A tryptophan on a strand of the target, a DUF6881 domain-containing protein, marks a site where aromatic and aliphatic side chains lie among several glutamates. A 63-residue minibinder faces this site with two helices and their neighboring loops. Every structure and binding outcome here comes from computer prediction, and none is measured.

Target sequence: MRYVKVAWIHDFSNEPVLYFSELDEGGYETRRVQIYRDGRAEWADEDFETGAVGLAEIPFPPVEEISIRGEFAAEEIGSEEFGRAWSEARSSS

Starting binder: RFNRLYRIEASVGPKGIAAQRFDYFMRRLEEAADQSNEELLEMAALVPIYNPGMLVRLVRLDQ

Predicted structure:
Amino acid sequence: MRYVKVAWIHDFSNEPVLYFSELDEGGYETRRVQIYRDGRAEWADEDFETGAVGLAEIPFPPVEEISIRGEFAAEEIGSEEFGRAWSEARSSS
Amino acid sequence: RFNRLYRIEASVGPKGIAAQRFDYFMRRLEEAADQSNEELLEMAALVPIYNPGMLVRLVRLDQ
Repeated sequence: MRYVKVAWIHDFSNEPVLYFSELDEGGYETRRVQIYRDGRAEWADEDFETGAVGLAEIPFPPVEEISIRGEFAAEEIGSEEFGRAWSEARSSS
Repeated sequence: RFNRLYRIEASVGPKGIAAQRFDYFMRRLEEAADQSNEELLEMAALVPIYNPGMLVRLVRLDQ
């Protein structure tokens, strides 16, 4: 499993600003947390998706290809950081 | 000399997308298409990751 954190930099008040993703060996997303500007979190896994949050249907590209100047900032993270984001999202929903 | 290689075809798919979000990403894709084919390909690759309700196809202009 790999874990990725992506900041989406924008001025919208009602779109996510931060994504946490768990990826399998093939790069397919198995869990997602998205965080909004007001701190609200939403989550998805292979068994639960909503109209507002769902899993990617293709493999993630490398973090270097996600990091687009001035808009997306991606980094690989550890399972502990992902686990904290996941637990918080599950507690608040 | 201007060297844009792609035009962008985009539409709303079955999952849907808010009009404001669609317009934003369409503008970002068009800006990239006018500046760098590499940036365009990178931005278009993120659409199915974060905006699955926006269907994007890049069409080569040199055909």

Each mutant is built from, and compared with, the parent sequence, meaning the best design so far.

Problem: A mutant has lysine in place of Glu42, on the binder's second helix, where the glutamate only grazes target Glu65 and Ile68. Would adopting it improve predicted binding?

Solution: Yes, it is an improvement, and Lys42 joins the parent sequence. The lysine rests against target Glu65 and hydrogen-bonds to the backbone of target Ser67. These contacts may outweigh the loss of a salt bridge between binder Glu39 and target Arg69.

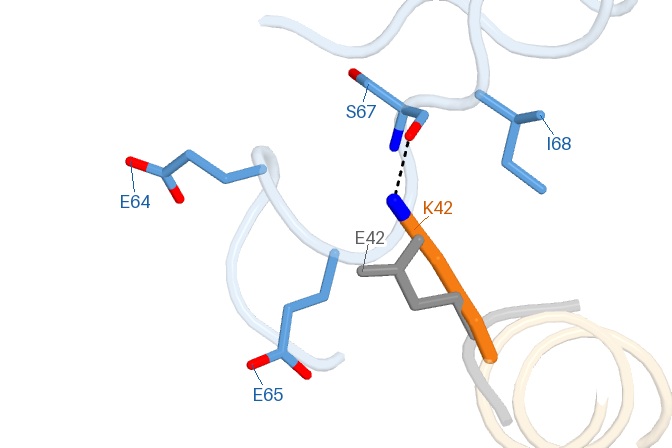
Lysine (orange) in place of Glu42 (gray), with target Glu64, Glu65, Ser67 and Ile68 in blue. Dashes in these pictures mark polar contacts in a single prediction; the text counts only contacts that most of the models share.

Problem: Binder Tyr24, on the first helix, touches target Trp8, Phe12 and Glu71. Binder Ile49, on the second, lies against target Ala56, Ile58, Phe60 and Pro61. Would arginine in place of Tyr24, with tryptophan in place of Ile49, hurt binding?

Solution: Yes, it is predicted to hurt badly, and no reliable bound arrangement emerges. Losing an aromatic contact or crowding the space around position 49 could each be responsible.

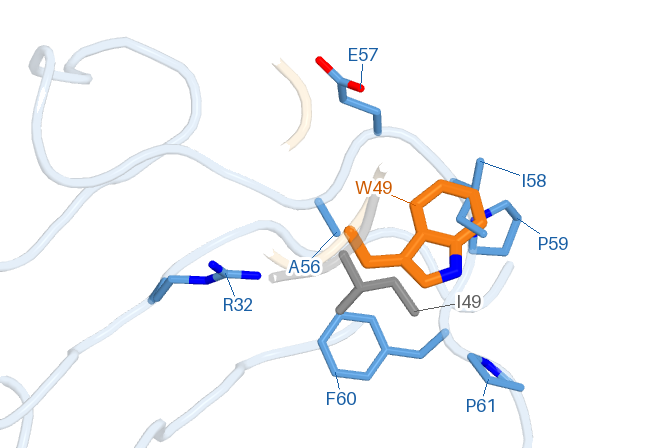
Tryptophan in place of Ile49, overlaid on the earlier pose beside target Ala56, Ile58, Phe60 and Pro61.

Problem: Binder Arg21, on the first helix, forms a salt bridge with target Glu15. Binder Tyr50, on the second, meets target Val6, Tyr19, Arg32 and Phe72. Is a mutant with glutamate in place of Arg21 and arginine in place of Tyr50 worse at binding?

Solution: Yes, it is computed to be far worse and cannot be placed with confidence. Both swaps could bring like charges together, at target Glu15 and Arg32, but their effects cannot be separated.

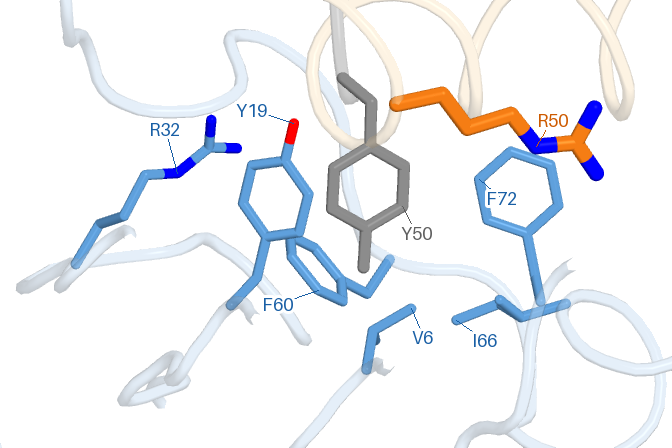
Arginine in place of Tyr50, with target Val6, Tyr19, Arg32 and Phe72.

Problem: Besides its nonpolar contacts, binder Ile49 makes a backbone hydrogen bond to target Arg32. How does leucine in place of Ile49 affect affinity?

Solution: Predicted affinity falls sharply, and the binder's position becomes uncertain. Leucine differs only in where it branches, and there are no dependable contacts to explain so large a drop.

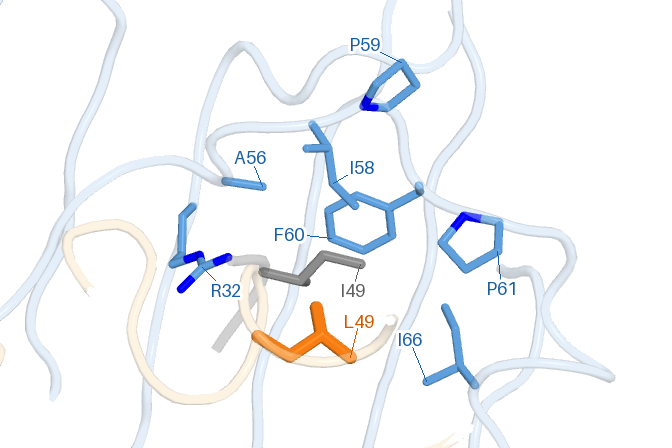
Leucine in place of Ile49, overlaid on the earlier pose near target Arg32, Ile58, Phe60 and Pro61.

Problem: Binder Leu46, on the second helix, sits against target Ile66 and Phe72. Is isoleucine in place of Leu46 an upgrade?

Solution: No, the prediction is more of a sidegrade, so the parent sequence stands. Isoleucine keeps both contacts and adds target Ile68, while binder contacts with target Asn14 and Glu57 drop away elsewhere. The gains and losses may cancel.

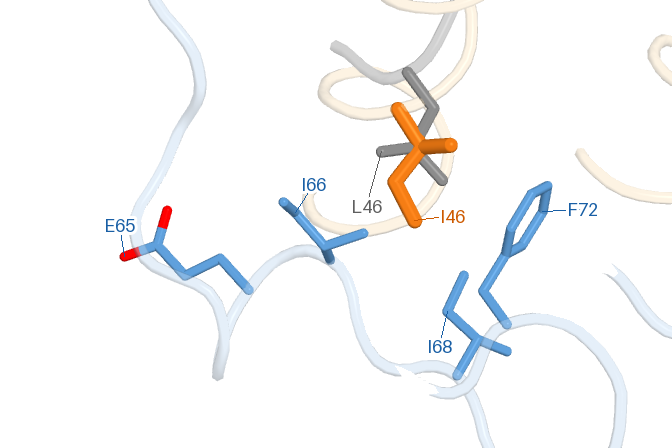
Isoleucine in place of Leu46, with target Ile66, Ile68 and Phe72.

Problem: Binder Pro48, on the second helix, touches target Ile58 and shares a backbone hydrogen bond with target Glu57. Would arginine in place of Pro48 improve binding?

Solution: No, it is modelled as a lateral change and is not kept. Arginine still touches target Ile58 but lacks the backbone bond, which suggests that neither that bond nor the proline ring is essential.

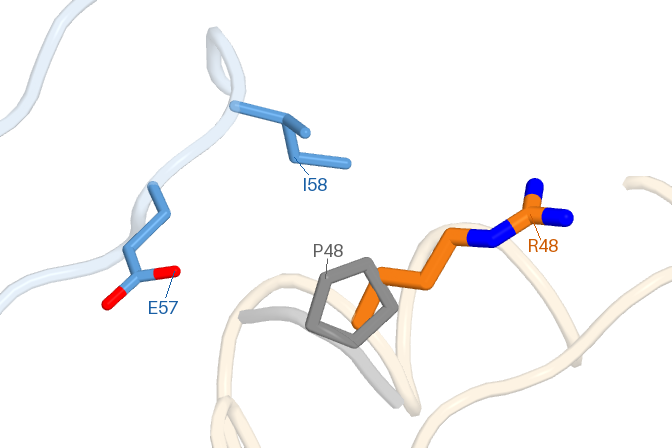
Arginine in place of Pro48, with target Glu57 and Ile58.

Problem: Binder Lys42 reaches target Glu65 and the backbone of Ser67. Would asparagine in place of Lys42 hurt how the binder sticks?

Solution: Yes, it is predicted to hurt. Asparagine only brushes target Glu65 and makes no bond to Ser67, probably because it lacks lysine's reach.

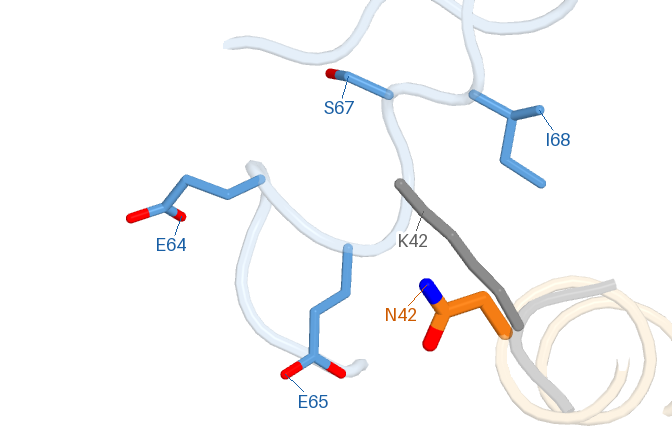
Asparagine in place of Lys42, with target Glu65, Ser67 and Ile68.

Problem: Binder Lys42 contacts target Glu65 and Ser67, and binder Pro48 contacts target Glu57 and Ile58. Is a mutant with aspartate in place of Lys42 and lysine in place of Pro48 worse at binding?

Solution: No, it is predicted to be comparable, and the parent sequence stays. Aspartate lies against target Glu65 despite their like charges, and Lys48 keeps the contact with target Ile58. The new lysine might compensate on this acidic surface, or contact at position 42 might matter more than charge.

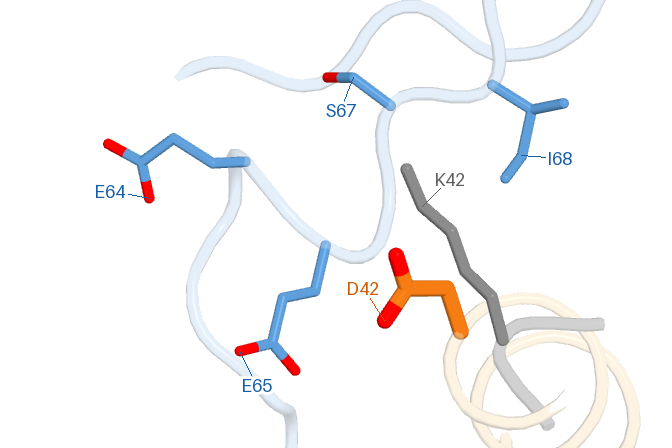
Aspartate in place of Lys42, with target Glu64, Glu65 and Ser67.

Problem: Binder Ile49 nestles among target Ala56, Ile58, Phe60 and Pro61, its backbone bonded to target Arg32. What does methionine in place of Ile49 do to affinity?

Solution: Computed affinity decreases greatly. Methionine trades target Ala56 and Ile58 for Ile66 and Phe72, and its backbone bond moves to target Tyr19. Binder Pro48, Pro52 and Gly53 lose their hold on target Glu57, so this whole segment seems to shift unfavorably.

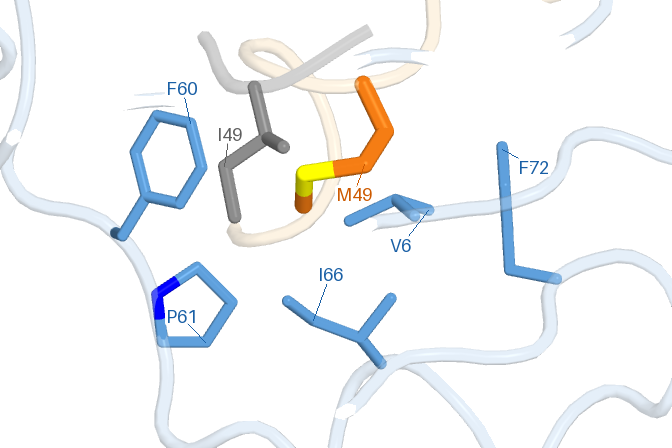
Methionine in place of Ile49, with the old binder overlaid on the new pose near target Phe60, Pro61, Ile66 and Phe72.

Problem: Binder Ala18, in a loop, hardly reaches target Glu15, while binder Ile49 occupies the patch around target Phe60. Is serine in place of Ala18, together with leucine in place of Ile49, an upgrade?

Solution: Yes, it is a predicted upgrade, and both swaps enter the parent sequence. Leucine keeps the backbone bond to target Arg32 and exchanges target Ala56 for Ile66. Elsewhere, binder Gln20, Phe25 and Met43 gain contacts with target Glu15, Trp8 and Ile68, respectively. Leucine alone fares far worse, so serine appears to matter in this pairing, yet its faint contact with target Glu15 does not explain why.

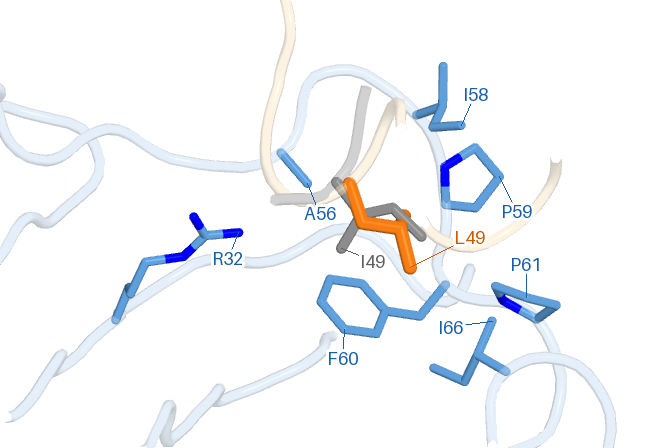
Leucine in place of Ile49, with target Arg32, Ile58, Phe60, Pro61 and Ile66.

Problem: In this parent sequence, binder Leu46 still rests on target Ile66 and Phe72. Would isoleucine in place of Leu46 improve binding here?

Solution: Yes, the model gives an improvement, and Ile46 is carried forward. Isoleucine again adds target Ile68, which binder Lys42 now touches too. This time no contacts are lost elsewhere, which may be why a previously neutral swap helps.

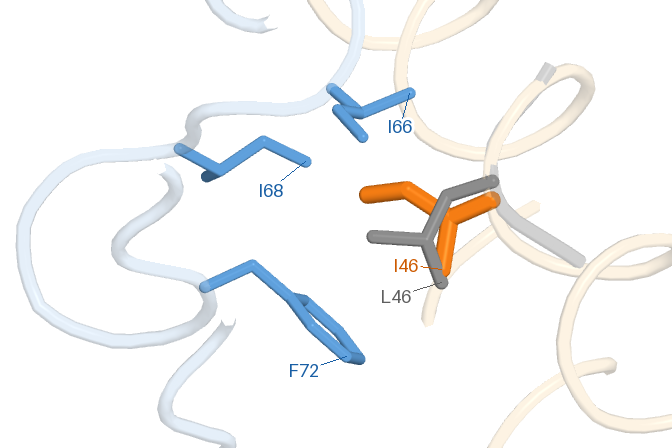
Isoleucine in place of Leu46, beside target Ile66, Ile68 and Phe72.

Problem: Binder Tyr50 now lies against target Val6, Tyr19, Arg32 and Phe60. Would phenylalanine in place of Tyr50 hurt binding?

Solution: Yes, it is expected to hurt. The ring keeps target Val6 and Tyr19 but leaves Arg32 and Phe60 for Ile66 and Phe72. Tyrosine's hydroxyl may help seat the ring beside the polar arginine.

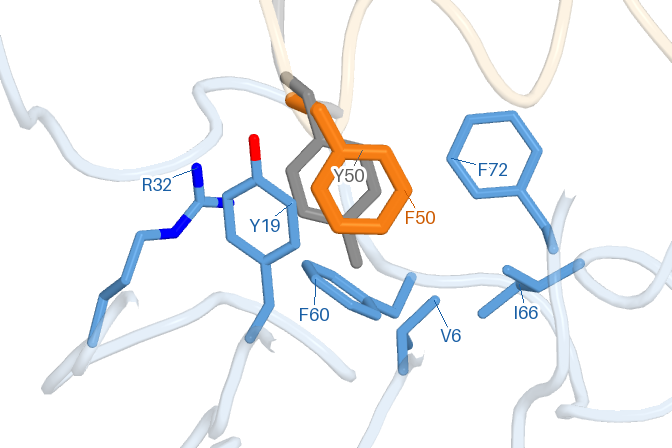
Phenylalanine in place of Tyr50, with target Val6, Tyr19, Arg32, Phe60, Ile66 and Phe72.

Problem: Binder Lys15, in a loop, forms a salt bridge with target Glu57, and binder Tyr50 sits by target Tyr19 and Arg32. Is a mutant with tyrosine in place of Lys15 and glutamine in place of Tyr50 worse at binding?

Solution: Yes, it is predicted to be much worse, with no trustworthy placement on the target. It gives up both a charge pair and an aromatic contact, and either loss could contribute.

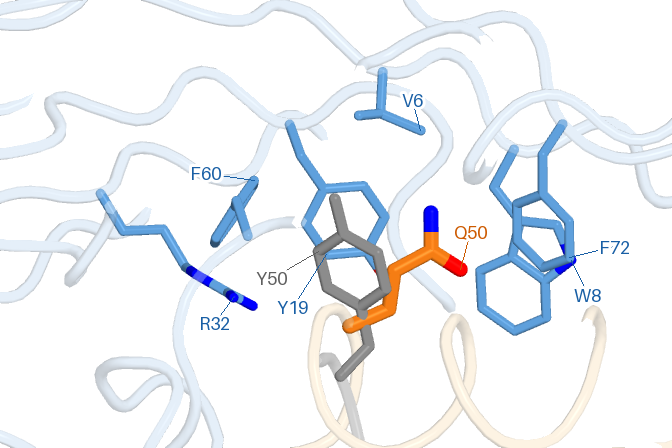
Glutamine in place of Tyr50, with target Val6, Tyr19, Arg32 and Phe60.

Problem: The ring of binder Tyr50 spans target Val6, Tyr19, Arg32 and Phe60. How does leucine in place of Tyr50 affect affinity?

Solution: Modelled affinity decreases. Leucine touches target Tyr19 and Phe72 and makes a backbone hydrogen bond to Arg32, but misses Val6 and Phe60. A smaller nonpolar side chain apparently fills this space less well.

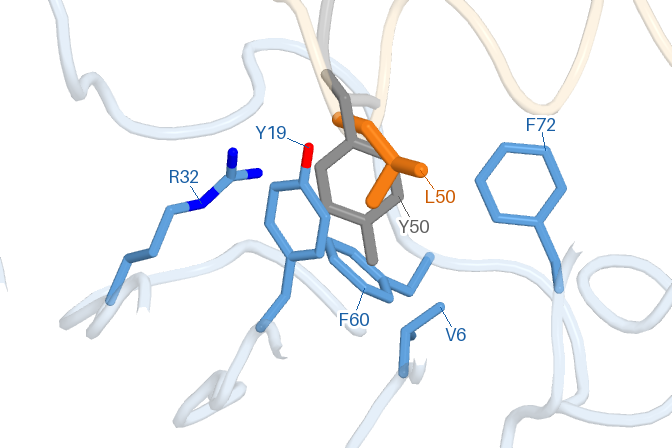
Leucine in place of Tyr50, with target Val6, Tyr19, Arg32, Phe60 and Phe72.

Problem: Binder Tyr50 fills the space by target Tyr19 and Arg32, while binder Pro52, in the following loop, skims target Glu57. Is asparagine in place of Tyr50, with tyrosine in place of Pro52, an upgrade?

Solution: No, it is a steep predicted downgrade, and the model finds no convincing complex. Losing the ring at position 50 is a plausible cause, although removing proline could also loosen the loop.

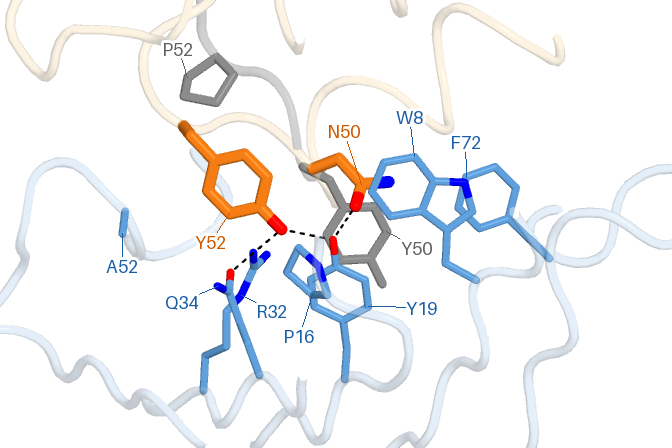
Asparagine in place of Tyr50 and tyrosine in place of Pro52, with target Trp8, Tyr19, Arg32 and Phe72.

Problem: Binder Tyr24 leans on target Trp8 and Phe12 and hydrogen-bonds to target Trp8 and Glu71. Would phenylalanine in place of Tyr24 improve binding?

Solution: No, the prediction is a large setback. The ring still meets both aromatic residues, but its hydrogen bonds vanish, and binder Lys42 lets go of target Glu65 and Ser67. Since only the hydroxyl is removed, its bonds probably help anchor the binder.

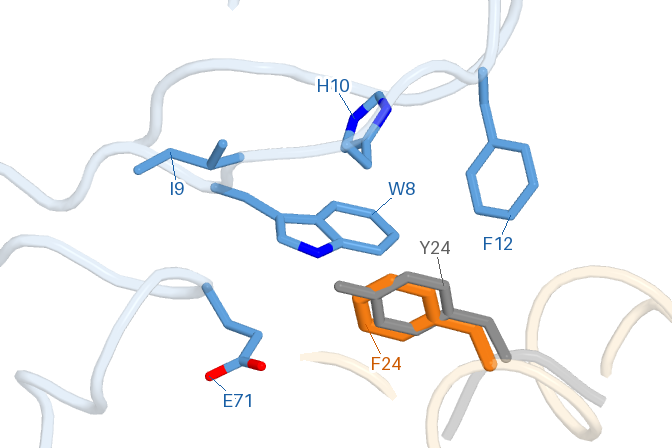
Phenylalanine in place of Tyr24, with target Trp8, Phe12 and Glu71.

Problem: Binder Gln20, on the first helix, touches target Phe12 and hydrogen-bonds to Asn14 and Glu15 in the same target loop. Would arginine in place of Gln20 hurt binding?

Solution: Yes, it is predicted to hurt. Arginine keeps target Phe12 and forms a salt bridge with Glu15, but loses the bond to Asn14. Glutamine's amide, which both donates and accepts hydrogen bonds, may suit this loop better than a charge does.

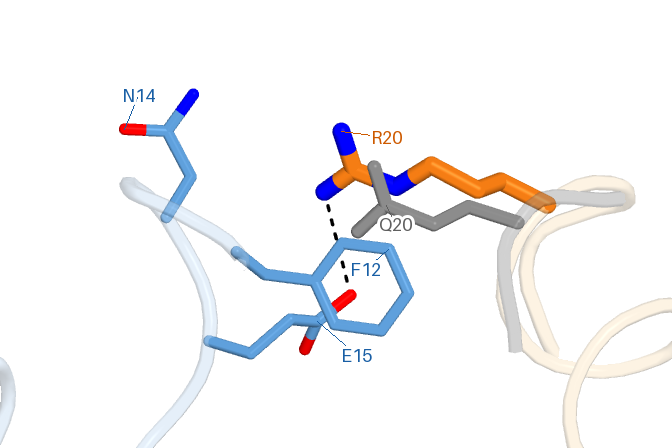
Arginine in place of Gln20, with target Phe12, Asn14 and Glu15.

Problem: Binder Tyr50 contacts target Val6, Tyr19, Arg32 and Phe60. Is a mutant with tryptophan in place of Tyr50 worse at binding than the parent sequence?

Solution: Yes, it is computed to be worse. Like phenylalanine, tryptophan trades target Arg32 and Phe60 for Ile66 and Phe72, suggesting that tyrosine's particular shape and polarity count for more than aromatic bulk.

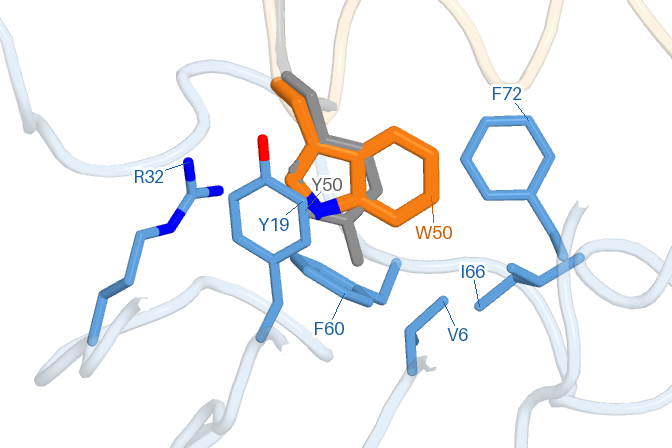
Tryptophan in place of Tyr50, with target Val6, Tyr19, Arg32, Phe60, Ile66 and Phe72.

The best design overall has serine in place of Ala18, lysine in place of Glu42, isoleucine in place of Leu46 and leucine in place of Ile49. It is predicted to bind far better than the starting binder, and its interface is modelled with confidence.

Final binder: RFNRLYRIEASVGPKGISAQRFDYFMRRLEEAADQSNEELLKMAAIVPLYNPGMLVRLVRLDQ

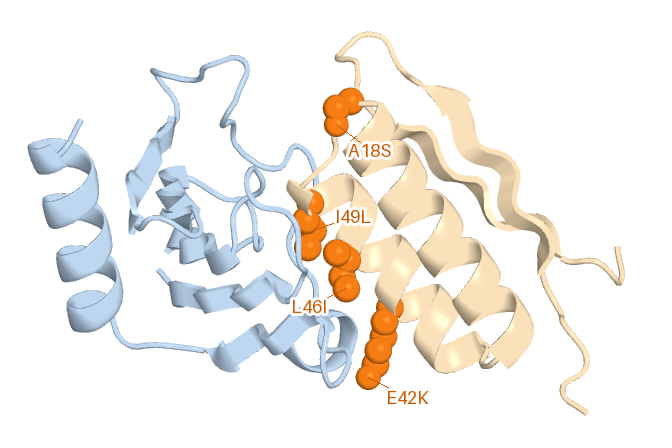
The final complex, with the target pale blue, the binder pale orange and the side chains that differ from the start as orange spheres.

The predictions favor a binder that combines close nonpolar fit with well-placed hydrogen bonds. On the first helix, they favor Tyr24, bonded to target Trp8 and Glu71, and Gln20, bonded to target Asn14 and Glu15. Binder Lys15, Arg21 and Arg28 pair with target glutamates, and binder Phe25 and Met43 meet target Phe72, though no single swap tests these.

On the second helix, the predictions prefer a long lysine at position 42 to reach the target's backbone, isoleucine at 46 against target Ile66, Ile68 and Phe72, and tyrosine at 50 beside target Tyr19 and Arg32. Position 49 suits a branched aliphatic side chain, with leucine favored only alongside Ser18, while position 48 tolerates a long basic residue. The swaps to avoid are those that remove either tyrosine's hydroxyl, resize position 50, or put methionine at 49, asparagine at 42 or arginine at 20.